# A helical minibinder against a DUF59 domain

The starting design is a 63-residue minibinder with two helices joined by a loop, set against a DUF59 domain-containing protein from Pseudomonadota. All structures and outcomes here are computed, so statements about binding describe the quality of a predicted interface, untested by experiment.

Target sequence: MAVKITIADDDVALDTGGIAVDAPLREKAIHALRNVYDPELPINIYDLGLIYGLEIDEAAAKAHITMTLTAPNCPVAEELPRQAQAAVAAATGFATTLKLTFDPPWNKNDLTLDVKLALGLL

Starting binder: SENAIMVAKLKIVIKYYRGGVAYYERMKRLRPGSKFDYAGKARKAKAELAYLERQLREYKALL

The two are predicted to dock like this:
Amino acid sequence: MAVKITIADDDVALDTGGIAVDAPLREKAIHALRNVYDPELPINIYDLGLIYGLEIDEAAAKAHITMTLTAPNCPVAEELPRQAQAAVAAATGFATTLKLTFDPPWNKNDLTLDVKLALGLL
Amino acid sequence: SENAIMVAKLKIVIKYYRGGVAYYERMKRLRPGSKFDYAGKARKAKAELAYLERQLREYKALL
Repeated sequence: MAVKITIADDDVALDTGGIAVDAPLREKAIHALRNVYDPELPINIYDLGLIYGLEIDEAAAKAHITMTLTAPNCPVAEELPRQAQAAVAAATGFATTLKLTFDPPWNKNDLTLDVKLALGLL
Repeated sequence: SENAIMVAKLKIVIKYYRGGVAYYERMKRLRPGSKFDYAGKARKAKAELAYLERQLREYKALL
């Protein structure tokens, strides 16, 4: 799976280049996480700040994700972590584990101005 | 200029909405039994995207 997003000088378009086959595995995993979106907010989970840690162990052929949700009782509590895990596993080819945590709690005020703009918080 | 600043901001927001639409459409197809209303989310995101793209065209015409 790939979501291609390209921004031209005078146009906004999906990236037509994708991710290079020989890109570092960490870059491939981040790219894959940027193709997973929160079901409530139109922002991918990486830029939304939901990924607290991403560890790629090439020697062990394993990946590990530490992530949160926008709220502890979020209706996506089962599906979104599973999608994140699947995205990294597919992008790296590695067995991927995931820890869901709410400490620290997600804080929308720590987001970049661009992401806050997209959320309507500005 | 103010119009150029608005164009830059719209490009950022449109980028996220295009990604979201693509994701919601994919999940609608791949997870038809999901309890999440991906079809509704895709529909709402597409409507907002069309509005934003119209706004972008209008502001670009003022440059």

The first helix supplies most of the interface. Its early turns lie against target Asp114, Leu117 and Ala118, while binder Tyr16, Tyr17, Tyr23 and Tyr24 follow the target loop from Val36 to Ile43. The binder's connecting loop reaches target Glu79, and its second helix meets target Pro39, Glu40, Val76 and Asp11. Each design is made from, and compared with, the best one so far, called the baseline.

## Tyr23, the connecting loop and the second helix

Y23K and K60Q replace binder Tyr23, which rests against target Val36 and Tyr37, and binder Lys60, which forms a salt bridge with target Asp11. The modelled interaction gets weaker, and the binder cannot be placed reliably. Losing the aromatic ring is a plausible cause, although this design alone cannot separate the mutations.

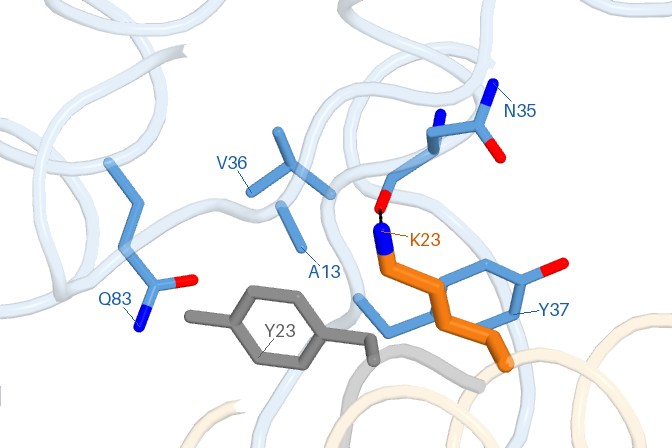
Y23K near target Val36 and Tyr37, with the old side chain in gray, the new one in orange and target residues in blue. In every panel, a dashed line is a polar contact in that particular model; the text follows the consensus of the predictions, so the two can differ.

F36R and K41R change the second helix. Binder Phe36 contacts target Val76, while binder Lys41 lies against target Pro39, hydrogen-bonds to its backbone and pairs with Glu40. Computed binding goes down, with no dependable pose. A charge beside Val76 may be unfavorable, or arginine may fail to reproduce the lysine's geometry.

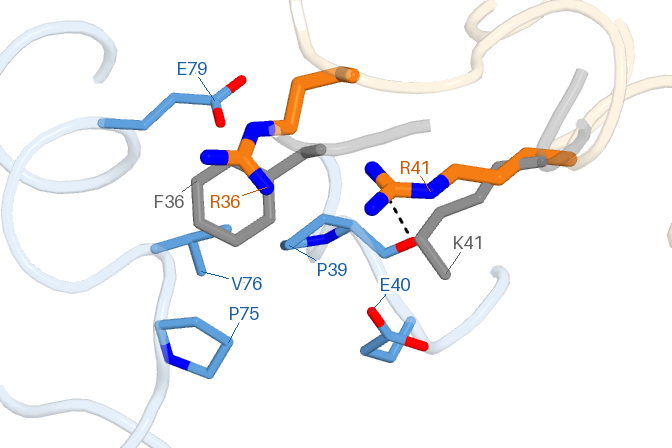
F36R and K41R beside target Pro39, Glu40 and Val76.

F36P on its own exchanges that same ring on target Val76 for proline. Predicted binding is about the same. The binder shifts, the proline meets target Pro39 and Val76, and binder Ser34 loses its hydrogen bond to target Glu79. A small nonpolar ring apparently serves as well as an aromatic one here.

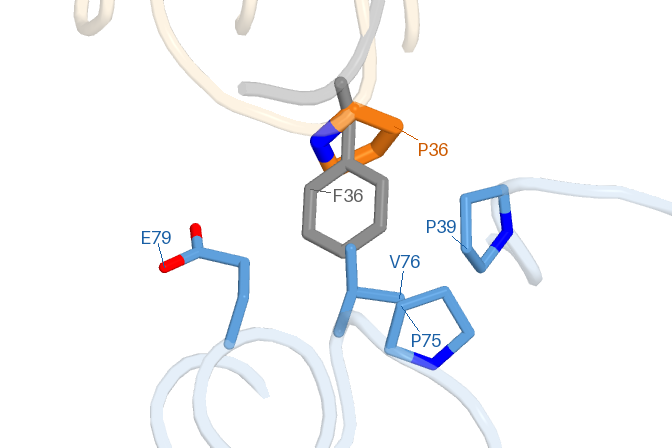
F36P with target Pro39, Val76 and Glu79.

R31H and K35W alter binder Arg31, which pairs with target Glu79 but sits near the like-charged Arg82, and binder Lys35, which grazes target Pro75. The result is a predicted loss, and the placement becomes uncertain. Histidine may fit this site poorly, or the bulky tryptophan may be hard to accommodate.

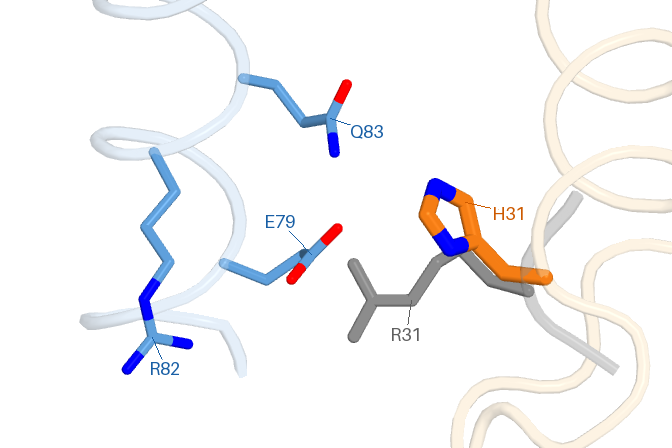
R31H facing target Glu79, Arg82 and Gln83.

L56D puts a carboxylate at binder Leu56, which only brushes target Val12. Computed binding holds level. The aspartate finds no lasting partner, and binder Val13 slips off target Leu117, suggesting that neither original contact contributes much.

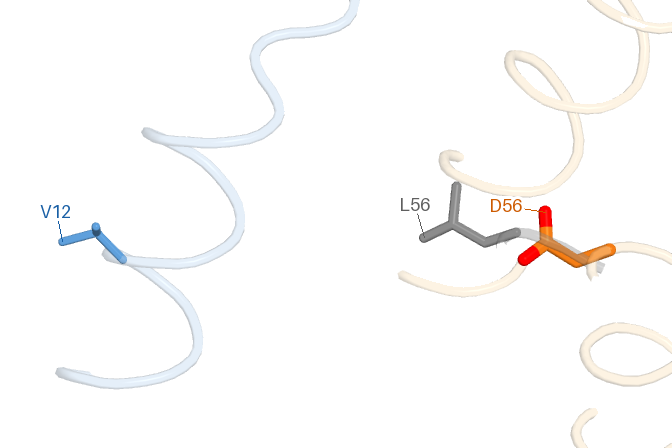
L56D near target Val12.

## Along both helices

K9R and Y23Q change binder Lys9, which leans on target Leu117, and the binder tyrosine covering target Val36 and Tyr37. The pair is predicted to destabilize the complex, leaving no trustworthy contacts to inspect. Both designs that replace Tyr23 with a flexible polar side chain fare worse, which points to the ring, though each carries another mutation.

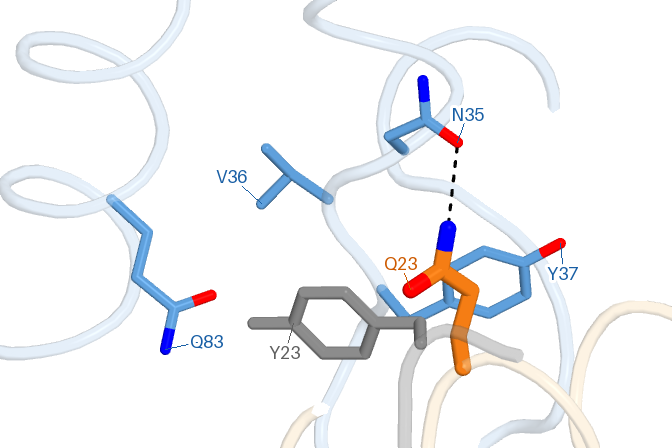
Y23Q beside target Asn35, Val36 and Tyr37.

K60N removes the binder's salt bridge to target Asp11. The modelled interaction is essentially unchanged, although the asparagine makes no persistent contact. That bridge looks dispensable, adding to the suspicion that Y23K caused the loss when combined with K60Q.

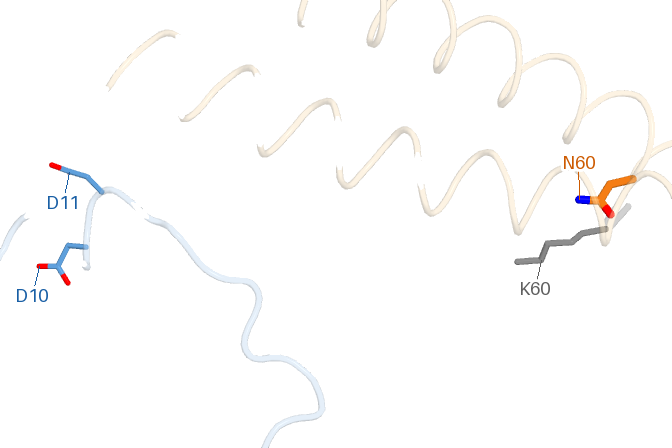
K60N opposite target Asp10 and Asp11.

V13M and I14Y enlarge binder Val13, next to target Leu117, and binder Ile14, next to target Val12. There is no clear predicted gain or loss. The methionine reaches target Ala118, the tyrosine merely skims Val12, and binder Lys15 picks up target Leu14. The added bulk seems only to trade contacts.

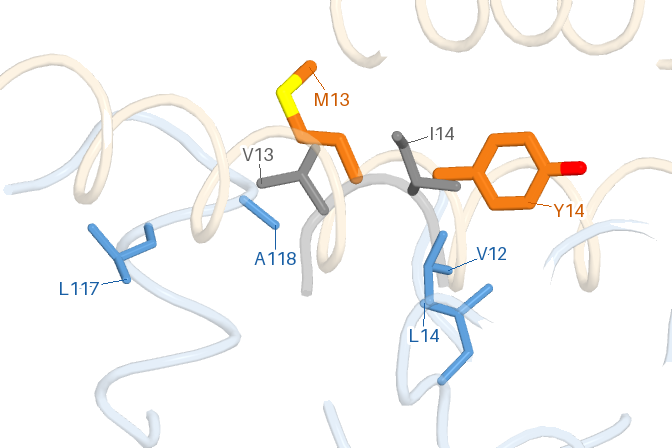
V13M and I14Y among target Val12, Leu14, Leu117 and Ala118.

K11E reverses the charge of binder Lys11, at the fringe of target Asp11 and Val12, while F36Y adds a hydroxyl to the ring on target Val76. Computed binding stays about where it was. The glutamate has no stable partner. In a shifted pose, the tyrosine contacts target Pro39 and Val76 and hydrogen-bonds to Glu40 and the Pro39 backbone. Those bonds may only repay the cost of displacing water.

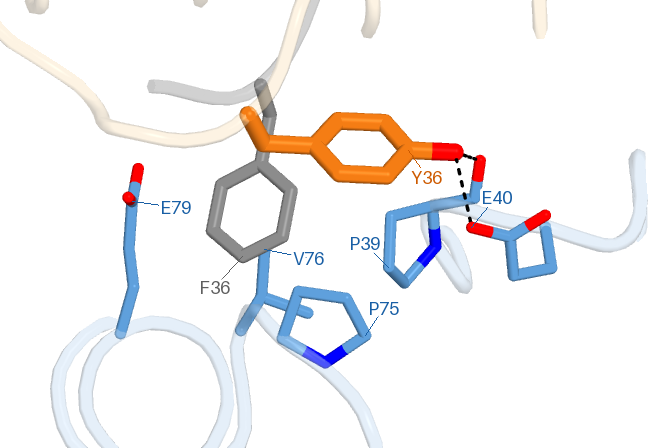
F36Y with target Pro39, Glu40 and Val76.

I12L and M27A reshape binder Ile12, against target Asp114, and shorten binder Met27, against target Gln83. The modelled interaction weakens, and no convincing arrangement emerges. Alanine probably cannot reach as far as Gln83, but leucine's different branching could also matter. The starting design is still the baseline.

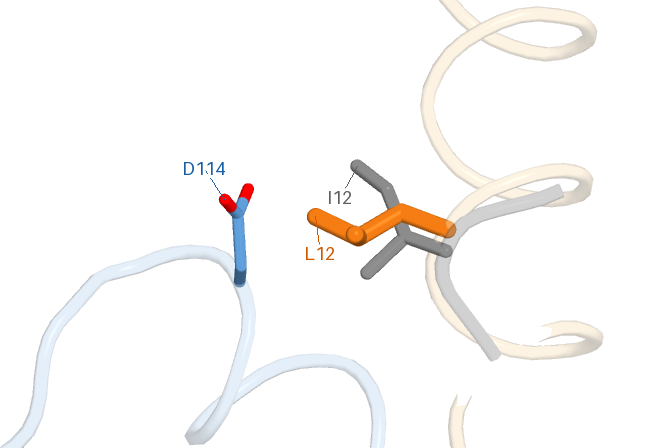
I12L next to target Asp114.

## The target's Tyr37 to Ile43 loop and its flanks

G20A adds a methyl group to binder Gly20, which scarcely reaches target Tyr37, and R31M removes the binder's positive charge beside target Glu79 and Arg82. The predicted gain is large, and this design becomes the baseline. Binder Ala20 nestles against target Tyr37 and Pro42, while Met31 makes only glancing contact with target Glu79 and Gln83. Binder Val13 loosens from target Leu117.

Alanine plausibly fills a small gap and steadies the helix. Methionine gives up a salt bridge but may relieve repulsion from Arg82. Either mutation, or both, could be responsible.

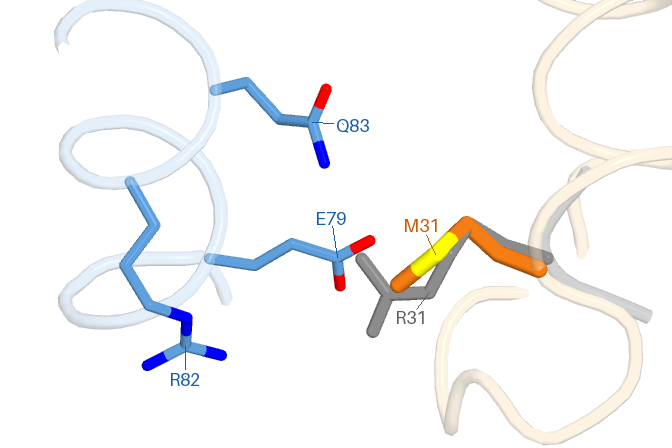
R31M facing target Glu79, Arg82 and Gln83.

V13P and D37F change binder Val13, now only lightly touching target Leu117 and Ala118, and binder Asp37, which has no regular partner. Computed binding goes up, and both mutations join the baseline. The proline sits against target Ala118, and the phenylalanine covers target Pro39 and Val76.

Elsewhere, binder Tyr24 and Phe36 give up their packing against Pro39 and Val76 respectively, and binder Ser34 loses its hydrogen bond to target Glu79. Phe37 may cover this nonpolar patch more effectively, though the proline's share is unknown.

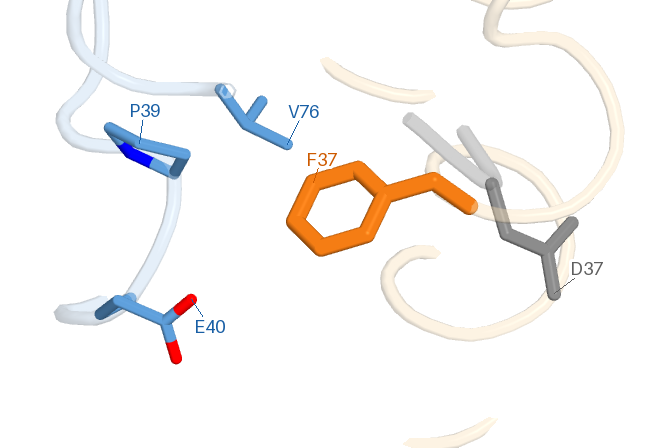
D37F beside target Pro39, Glu40 and Val76.

## The middle of the first helix

Y16F and A20Y act on neighboring helical turns. Binder Tyr16 lies among target Ile43, Asp47, Val115 and Ala118 and hydrogen-bonds to Asp47, while binder Ala20 abuts target Tyr37 and Pro42. The modelled interaction gets much weaker, with no credible pose. Phenylalanine cannot make that hydrogen bond, and tyrosine probably overfills the alanine's space. Either could account for the result.

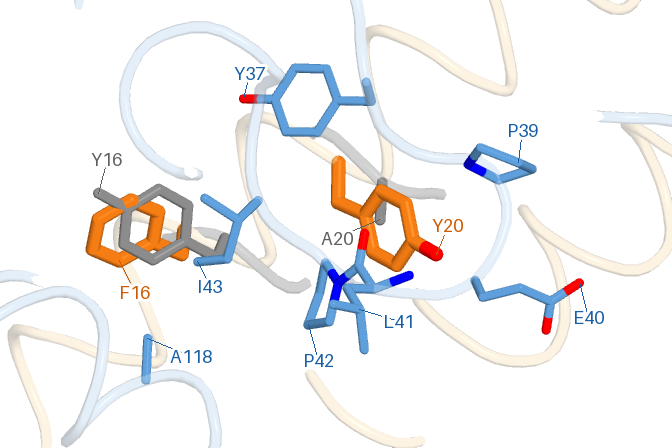
Y16F and A20Y with target Tyr37, Pro42, Ile43 and Ala118.

Y16P alone replaces the binder tyrosine that spans target Ile43, Asp47, Val115 and Ala118. It is predicted to destabilize the complex severely, and the binder's position is unresolved. Proline removes both ring and hydroxyl and may also kink the helix, so lost contacts need not be the whole explanation.

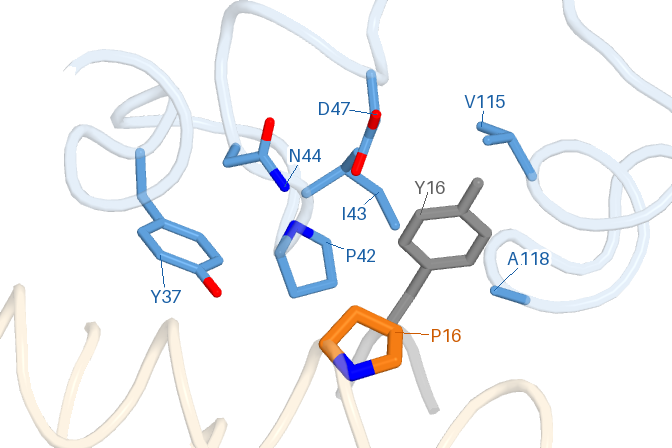
Y16P among target Ile43, Asp47, Val115 and Ala118.

R18Q and G19A change binder Arg18, which has no consistent target contact in this baseline, and binder Gly19, just within reach of target Tyr37. Computed binding goes down sharply, without a reliable pose. The baseline contacts do not explain this, although there may be too little room for a methyl group at position 19.

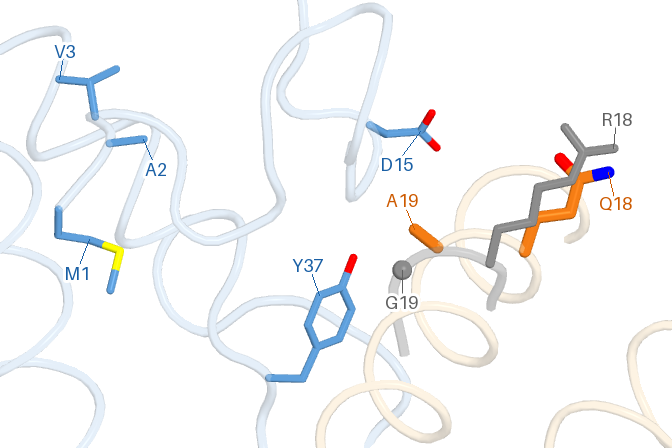
G19A and R18Q near target Val3, Asp15 and Tyr37.

K15E reverses the charge of binder Lys15, at the edge of target Tyr37, and A20Q lengthens the alanine against target Tyr37 and Pro42. A large predicted loss follows, and the new contacts cannot be assigned. As with A20Y, crowding at position 20 is a reasonable inference, but an added negative charge may also suit this acidic target poorly.

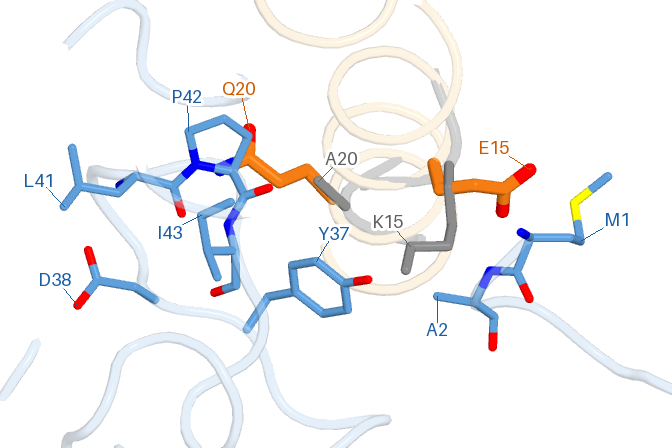
A20Q and K15E, laid onto the baseline pose, near target Tyr37, Pro42 and Ile43.

Y24F takes the hydroxyl from binder Tyr24, a residue that hydrogen-bonds to the backbone of target Asp38. The modelled interaction gets stronger, and the mutation is kept. The phenylalanine settles against target Pro39. Presumably the hydrogen bond was worth less than the packing the ring can achieve without it.

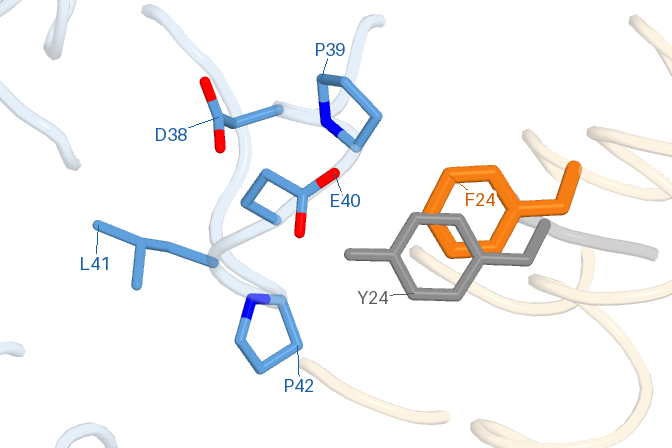
Y24F beside target Asp38, Pro39 and Leu41.

## What the target wants from a binder

The best design combines V13P, G20A, Y24F, R31M and D37F. It shows a large predicted gain over the start, and its interface is modelled with confidence.

Final binder: SENAIMVAKLKIPIKYYRGAVAYFERMKRLMPGSKFFYAGKARKAKAELAYLERQLREYKALL

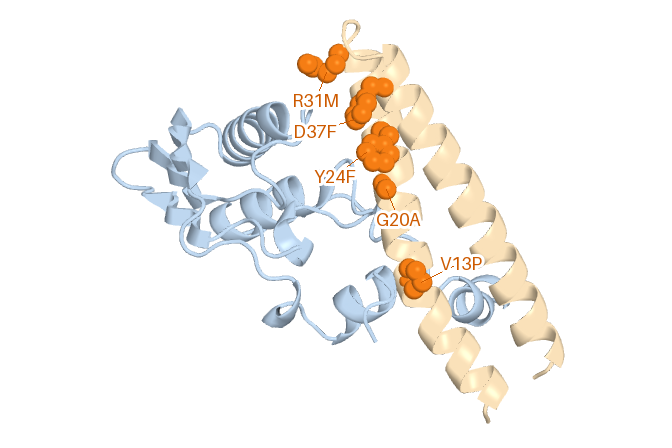
The final complex, with the target in pale blue, the binder in pale orange and side chains that differ from the start as orange spheres.

The predictions favor a close nonpolar fit around target Tyr37, Pro39 and Pro42. On the binder, that means a small alanine at 20, phenylalanines at 24 and 37, and the retained rings of Tyr17 and Tyr23. Proline at 13 and an uncharged methionine at 31 also accompany predicted gains, but only Y24F shows its benefit in isolation.

Binder Tyr16 appears to be an anchor, with its ring among nonpolar target side chains and a hydrogen bond to target Asp47. Binder Arg18, Arg26 and Lys41 hydrogen-bond to the target backbone at Val12, Asn35 and Pro39, and Lys41 also pairs with target Glu40, though none is tested alone. Binder positions 56 and 60 look forgiving, and position 36 accepts proline or tyrosine in the starting design.

The predictions argue against proline at binder position 16. Less directly, because the evidence comes from paired mutations, they also disfavor large side chains at 20, flexible polar replacements for Tyr23, and changing Arg18 and Gly19 together.